The target was a predicted rhodanese-like protein (thiosulfate sulfurtransferase family) from Methanocella.

Target sequence (residues written without a prefix): MQELQVRRMSIEELKKRMKLEKPFILADARDIDSYDSSHIPGAIPIPVDEVDQLAEGYDRDMDIITYCSSYECTASTAAAKAFLKKGFRNVWDYKGGLQEWQEQGNPLESNK

Starting antibody Fv (heavy chain H: and light chain L:, each numbered sequentially): VH: QVQLQESGPGLVKPSETLSLTCTVSGYSIISGLSWNWIRQPFGKGLEWMGYIRYKDITYFNPSLKNRVTISRDTSKNQFSLKLSSVTAADTAVYYCARRLPLGQFDYWGQGTTVTVSS VL: DIQMTQSPSSLSASVGDRVTITCRASQDINDYLNWYQQKPGKAPKLLIYYASYLWSGVPSRFSGSGSGTDYTFTISSLQPEDIATYFCQQAYSLPATFGGGTKLEIK

Predicted complex (target, then binder):
Amino acid sequence: MQELQVRRMSIEELKKRMKLEKPFILADARDIDSYDSSHIPGAIPIPVDEVDQLAEGYDRDMDIITYCSSYECTASTAAAKAFLKKGFRNVWDYKGGLQEWQEQGNPLESNK
Amino acid sequence: QVQLQESGPGLVKPSETLSLTCTVSGYSIISGLSWNWIRQPFGKGLEWMGYIRYKDITYFNPSLKNRVTISRDTSKNQFSLKLSSVTAADTAVYYCARRLPLGQFDYWGQGTTVTVSS
Amino acid sequence: DIQMTQSPSSLSASVGDRVTITCRASQDINDYLNWYQQKPGKAPKLLIYYASYLWSGVPSRFSGSGSGTDYTFTISSLQPEDIATYFCQQAYSLPATFGGGTKLEIK
């Protein structure tokens, strides 16, 4: 299998994307308990093993941005590759993750 | 194009429950965005009441003292407000609105007036 | 809760005037500040988000500035169609909170 190329997105690019009217999916690739504790505003939980199911409801031209806990976390890249394998054309990996988002003083959402 | 439209009774008796529905077209409410209720008493400011979002997660303005419930029907692409134990102070124009990730409300319904009166 | 103090509460100006409206937050909101226009009998309309970014389709005479706790909304050259009430809203924390509004009238 040829290695999929995942485009990266900086925090500045993510914020720029969040300023646009165009809809996108912000996918939190962490487990549900981590998502419930805190997450980037507008994120939905999409663990890697749920991508196939959740992808069924989205247009393949939908913009997908994945993230996880930090730059070292690999789950966001794995989720992004899963979306690419499902035929999504616009997929980015925000590698700075929740840690960078918090360090820059940005707001979080929580389910607790 | 995205459209939001409020519907429900315009007159509610004191102590009863106010119930409104917002119908959303042109965008799925099962996305990660939040779906909000905001009200405005006549000649006064805007008060955010609460939202519902992905997995039926809700958050309500503490100022409303647990009187608010927000729910959704994803098969109809609708979300709804219930406000219990209403008084004349709950007379207002009620708006539904979509909130983007940076916290702005980009699409609003046209608003529906609810009067609380005997 | 973050309280938003908006001033002035009302303002009267002539066509072509520069109009300035301010909002002060009760704490630092890190540029998470939006501005809305509301015409009588209508829902609010988003004009400015994240302190200074113009929303799509909004005329360039509208602008926003500020940081920390102090934010300013400006109309560079007032037009007759700008008669409305203007609101700020902080997006830093929940509950979302709005300024009290500024009613703008044309002389």

All structures and effects described here were predicted by computation, and none was measured in an experiment.

## Step 1: H:G32S

Predicted affinity after H:G32S was essentially unchanged. The CDR-H1 glycine had only grazed G42 and I44, whereas serine hydrogen-bonded to the backbone of F24. Nearby, H:I57 gained contact with Y35, and L:L94 with E109. A small side chain seemed to fit, but the added contacts brought no clear benefit, and the starting design remained the incumbent.

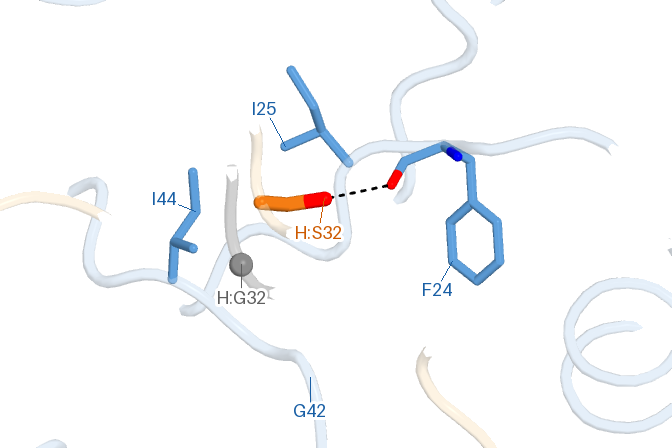
H:G32S near F24, G42 and I44, with the old side chain in gray, the new one in orange and target residues in blue. Dashes in these pictures mark polar contacts in a single prediction; the text follows the consensus of the predictions, so the two can differ.

## Step 2: H:P101N

Introducing H:P101N lowered predicted binding. Asparagine at this CDR-H3 position rested against M18 and F24, as proline had, but a polar amide probably suited those nonpolar side chains less well. H:R53 traded its hydrogen bond with N111 for one with the A43 backbone, and H:I57 shifted from N111 to Y35 and P45. Proline stayed.

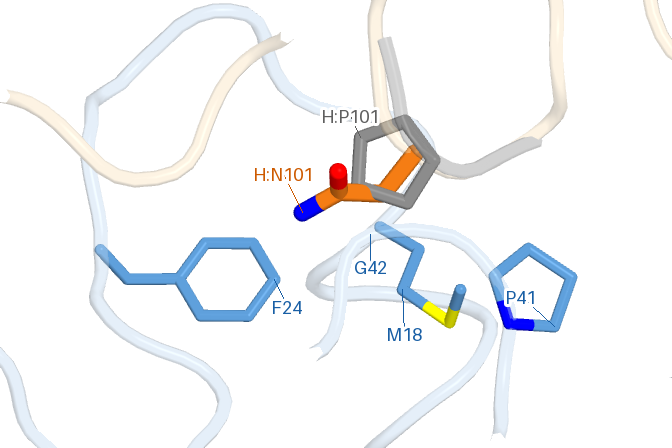
H:P101N beside M18, F24, P41 and G42.

## Step 3: H:Q104L

H:Q104L worsened modelled binding sharply and was dropped. The CDR-H3 glutamine had only brushed K19, yet the leucine variant could not be placed reliably on the target. So slight a contact did not explain the loss, though glutamine may have helped shape the loop.

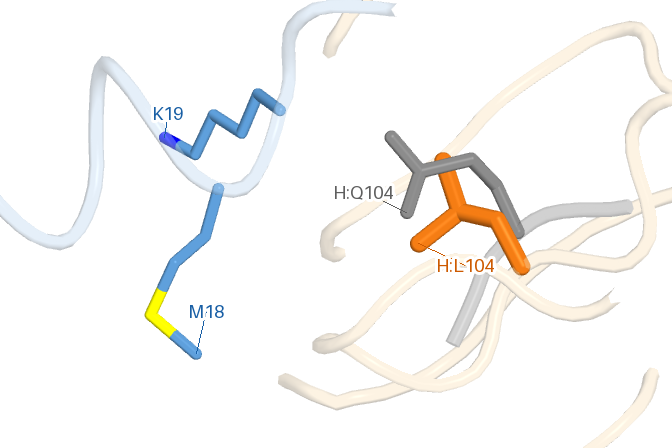
H:Q104L near M18 and K19.

## Step 4: H:R53Y

The H:R53Y variant was expected to bind more weakly than the incumbent. In CDR-H2, arginine had hydrogen-bonded to Y35, H39 and N111 and formed a salt bridge with E109. Tyrosine kept the bonds to Y35 and H39, added one to the A43 backbone and leaned on I44, while H:I57 reached P45 and L:L94 reached E109. These gains apparently could not replace the charge pairing and the N111 bond, so arginine was retained.

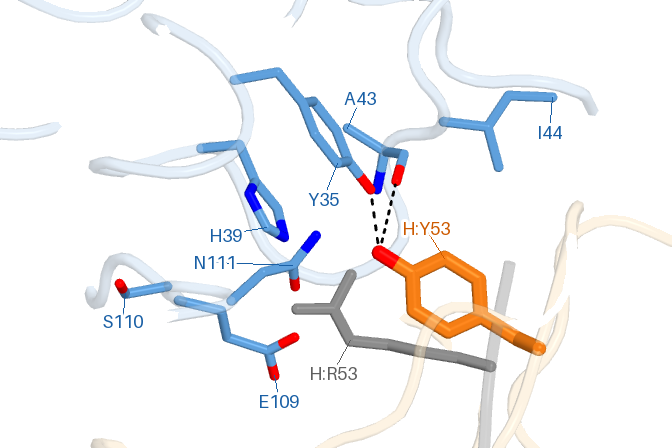
H:R53Y among Y35, H39, A43, I44, E109 and N111.

## Step 5: L:Y32F

Predicted affinity after L:Y32F was greatly reduced. The CDR-L1 tyrosine had hydrogen-bonded to N106 and lain against P107. With phenylalanine, no dependable binding arrangement emerged. Since the two residues differ only by a hydroxyl, the bond to N106 probably helped anchor the light chain. The change was discarded.

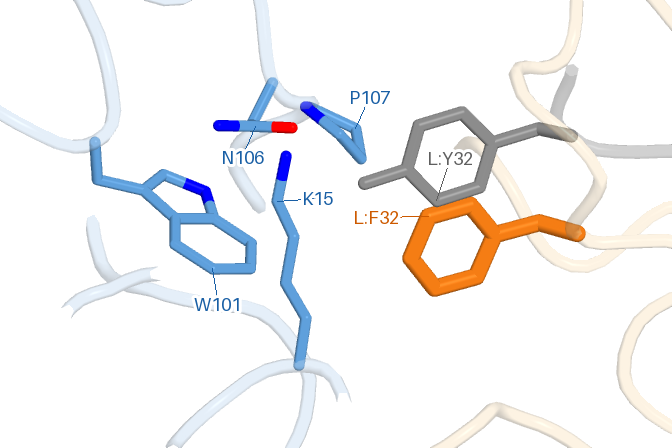
L:Y32F beside K15, W101, N106 and P107.

## Step 6: H:G32K

Introducing H:G32K severely lowered predicted binding and left the antibody's position on the target uncertain. Glycine had sat at the edge of G42 and I44. Given that serine was tolerated, the likely problem was a long, charged side chain in a space suited to small ones. Glycine stayed.

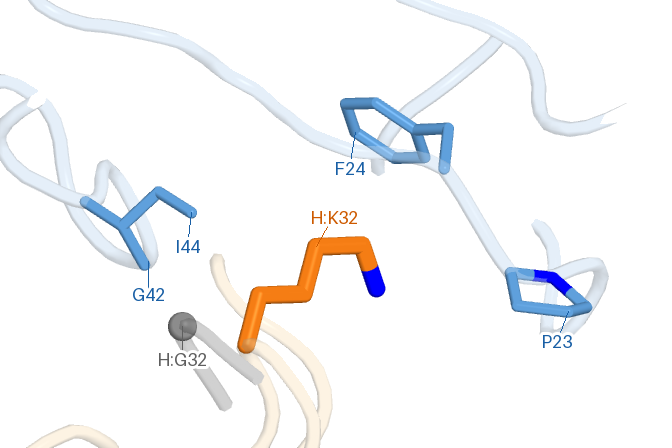
H:G32K near P23, F24, G42 and I44.

## Step 7: L:Y53F

L:Y53F left modelled binding about where it was. The CDR-L2 tyrosine had both lain along K19 and hydrogen-bonded to it, and phenylalanine kept only the nonpolar contact. Unlike the hydroxyl of L:Y32, this one appeared dispensable. The incumbent did not change.

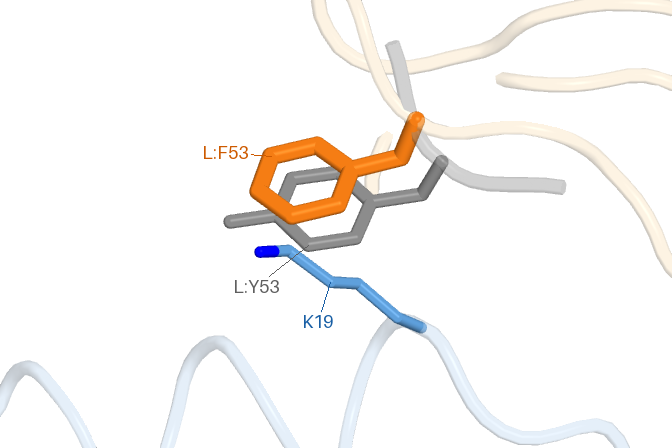
L:Y53F next to K19.

## Step 8: L:N30L

The L:N30L variant was expected to bind less tightly than the incumbent and was not kept. Asparagine in CDR-L1 had hydrogen-bonded to the backbone of G105. Leucine still touched G105 but could not make that bond. A glycine offers mostly backbone, which presumably made a polar side chain the better partner.

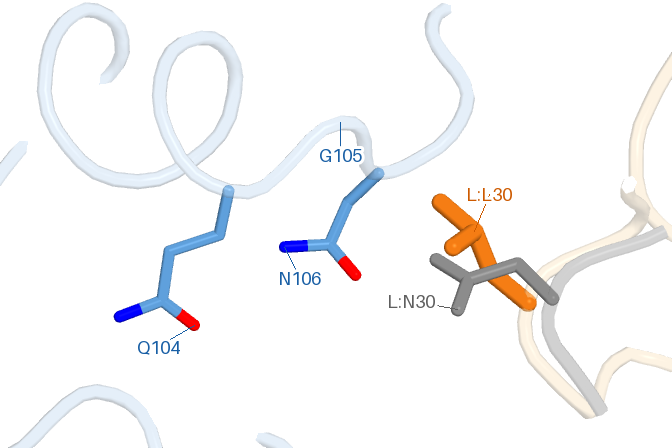
L:N30L facing Q104, G105 and N106.

## Step 9: H:P101F

Predicted affinity after H:P101F was improved, and this variant became the incumbent. Phenylalanine kept proline's contacts with M18 and F24 and extended to L26 and G42. The large ring probably filled a hydrophobic patch that proline had only partly covered. Elsewhere, H:R53 exchanged its N111 hydrogen bond for one to the A43 backbone, H:I57 met Y35, and L:L94 met E109.

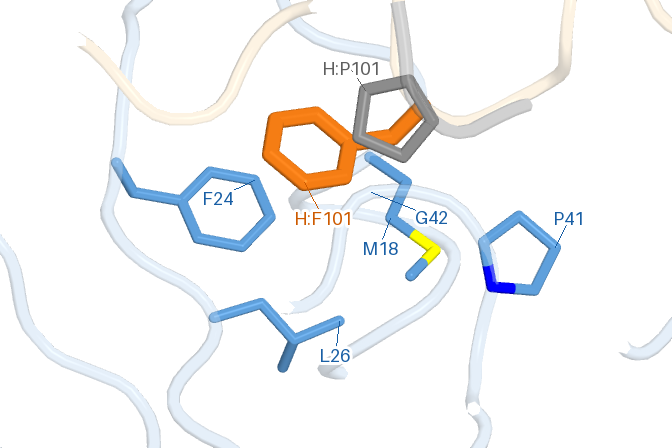
H:P101F among M18, F24, L26, P41 and G42.

## Step 10: L:Y53K

Introducing L:Y53K lowered predicted binding by a wide margin. Tyrosine had lain against K19 and hydrogen-bonded to it, but lysine made no lasting contact with the target, plausibly because the positive charges repelled each other. Hydrogen bonds from L:N30 to the Q104 backbone and from L:Y50 to K15 also disappeared. The change was rejected.

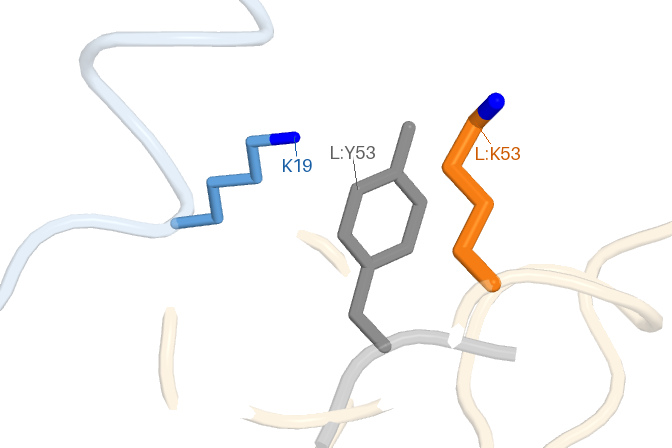
L:Y53K next to K19.

## Step 11: H:F101V

H:F101V worsened modelled binding. Valine still touched M18 and F24 but fell short of L26 and G42, and the bonds from L:N30 to the Q104 backbone and from L:Y50 to K15 were lost. Being hydrophobic was apparently not enough at this position, where reach also seemed to matter. Phenylalanine stayed.

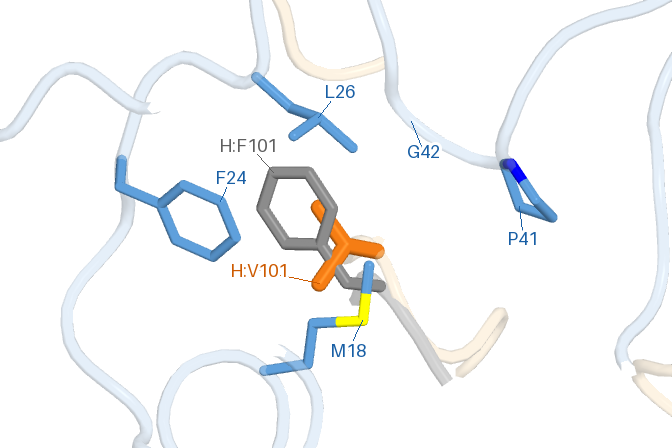
H:F101V among M18, F24, L26, P41 and G42.

## Step 12: L:Y92D

The L:Y92D variant was expected to bind far more weakly than the incumbent and was set aside. The CDR-L3 tyrosine had hydrogen-bonded to the G105 backbone and covered P107. The aspartate variant gave no trustworthy model of the complex. A short, charged side chain was probably a poor substitute for an aromatic face against proline.

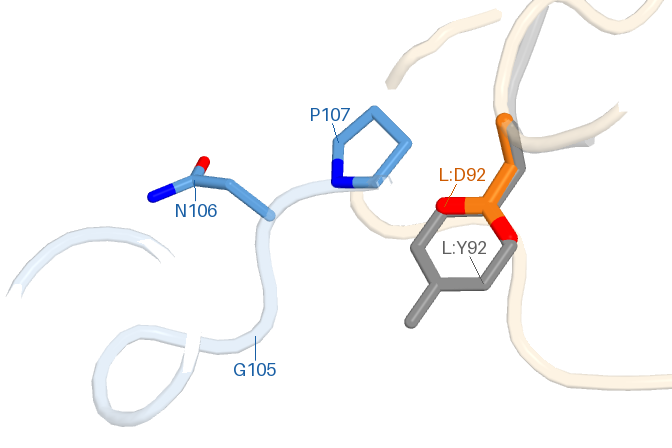
L:Y92D laid onto the earlier design's pose, near G105, N106 and P107.

## Step 13: L:Y53D

Predicted affinity after L:Y53D rose, and the change joined H:P101F in the incumbent. Aspartate stayed against K19 and replaced tyrosine's hydrogen bond with a salt bridge. H:R53 regained its bond to N111, while H:I57 lost touch with Y35. Charge seemed to govern this position: neutral rings were interchangeable, a positive residue was costly and a negative one helped.

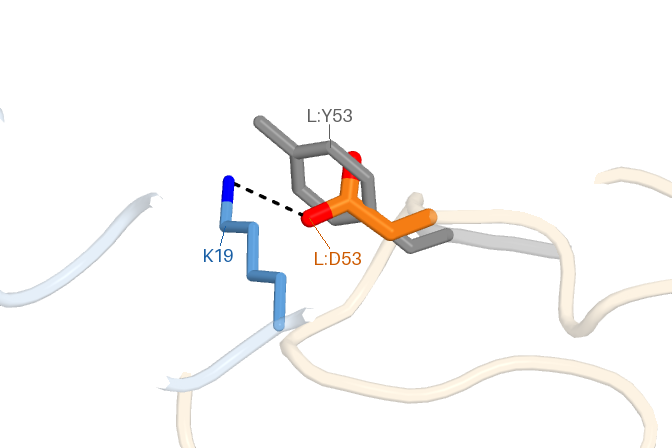
L:Y53D next to K19.

## Step 14: L:Y50P

Introducing L:Y50P left predicted binding roughly intact. The CDR-L2 tyrosine had hydrogen-bonded to K15 and rested on K19, whereas proline only skimmed K19. L:L94 also lost contact with E109. Meanwhile, H:Y107 settled against E21 and hydrogen-bonded to it, which may have offset those losses. With no clear gain, tyrosine was retained.

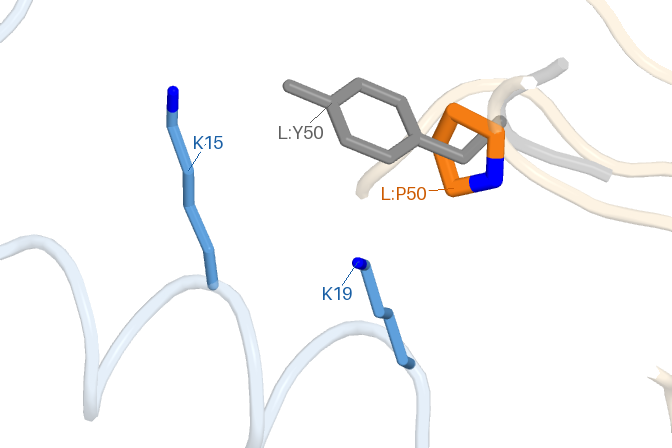
L:Y50P near K15 and K19.

## Step 15: L:Y92Q

L:Y92Q weakened modelled binding and was not adopted. Glutamine preserved the hydrogen bond to the G105 backbone but gave up P107. Together with the aspartate result, this suggested that the ring's contact with proline mattered. Other shifts may have contributed: L:Y49 lost its bond to the K19 backbone, L:D53 no longer lay snugly against K19, and H:D106 came close to the like-charged E21, although H:R53 gained a salt bridge with E109.

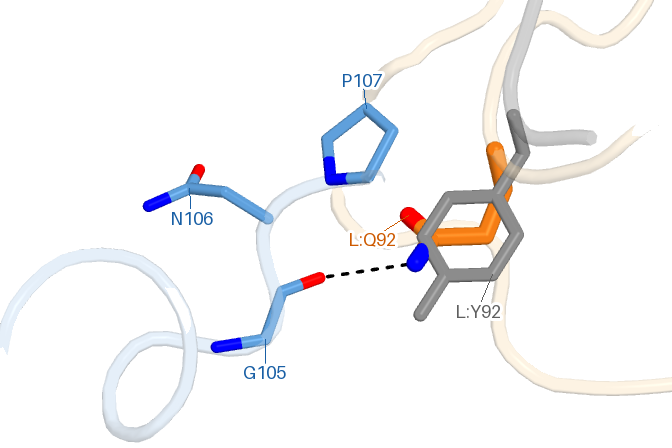
L:Y92Q beside G105, N106 and P107.

## Step 16: L:Y32F

The L:Y32F variant, now built on H:P101F + L:Y53D, was expected to bind more weakly than the incumbent. This time the complex could be modelled, and phenylalanine lay against N106 and P107 as tyrosine had. Only the hydrogen bond to N106 was missing, which supported the earlier inference about the hydroxyl. Tyrosine stayed.

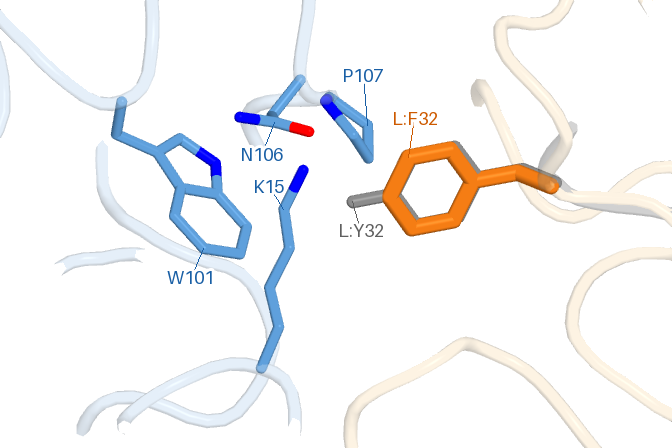
L:Y32F beside K15, W101, N106 and P107.

## Step 17: H:S31V

Predicted affinity after H:S31V was improved, and the change was carried forward. Serine in CDR-H1 had made only glancing contact with Y58. Valine nestled against M62, its branched hydrocarbon probably making a good match for the nonpolar methionine. H:R53 also gained a salt bridge with E109 while losing its bond to N111, and H:I57 returned to Y35.

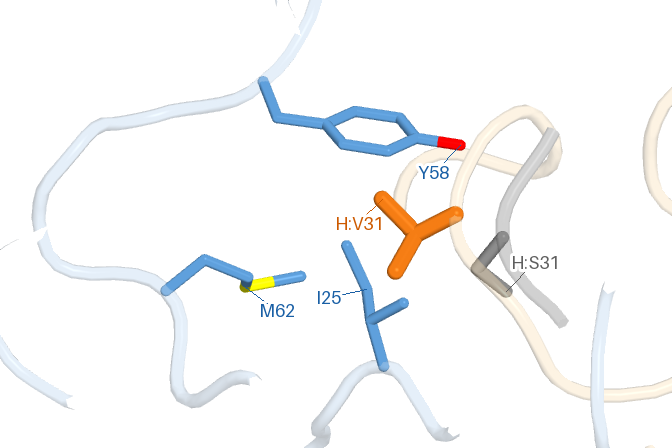
H:S31V near I25, Y58 and M62.

## The resulting design

The best design was H:S31V + H:P101F + L:Y53D. It was predicted to bind far better than the starting antibody, and its interface was modelled with confidence.

Final sequence: VH: QVQLQESGPGLVKPSETLSLTCTVSGYSIIVGLSWNWIRQPFGKGLEWMGYIRYKDITYFNPSLKNRVTISRDTSKNQFSLKLSSVTAADTAVYYCARRLFLGQFDYWGQGTTVTVSS VL: DIQMTQSPSSLSASVGDRVTITCRASQDINDYLNWYQQKPGKAPKLLIYYASDLWSGVPSRFSGSGSGTDYTFTISSLQPEDIATYFCQQAYSLPATFGGGTKLEIK

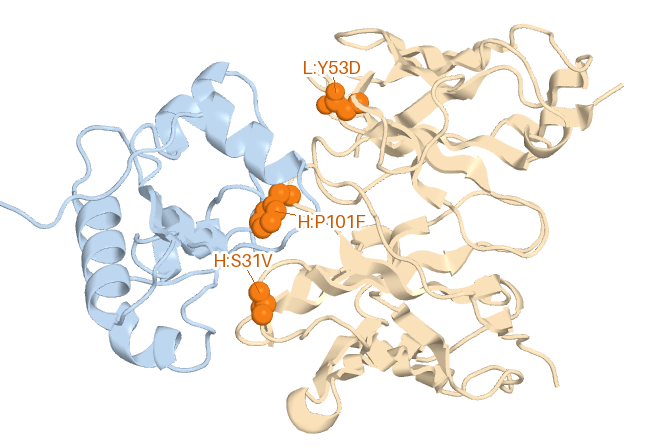
The whole final complex, with the target in pale blue, the binder in pale orange and side chains that differ from the start as orange spheres.

## What the target wanted

On the heavy chain, the predictions favored a large aromatic residue at H:101, spanning M18, F24, L26 and G42, and a small hydrophobic one at H:31 against M62. Arginine at H:53 was preferred to tyrosine, probably because it could pair with E109 while hydrogen-bonding to Y35. Untested parts of the final interface included H:Y54 and H:I57 around P45, H:L102 on M18 and K19, and salt bridges from H:K55 to E50 and from H:R99 to E109.

On the light chain, they favored a negative charge at L:53, opposite K19. The stretch from Q104 to P107 appeared to need both hydrogen bonds and aromatic cover, supplied by asparagine at L:30 and tyrosines at L:32 and L:92. L:50 was more forgiving and tolerated proline.

The predictions argued against a positive charge facing K19, a long charged residue at H:32, a smaller or polar residue in place of H:F101, and removing the L:Y32 hydroxyl, the L:N30 amide or the L:Y92 ring. They also favored keeping H:Q104, whose replacement with leucine was costly even though it hardly met the target.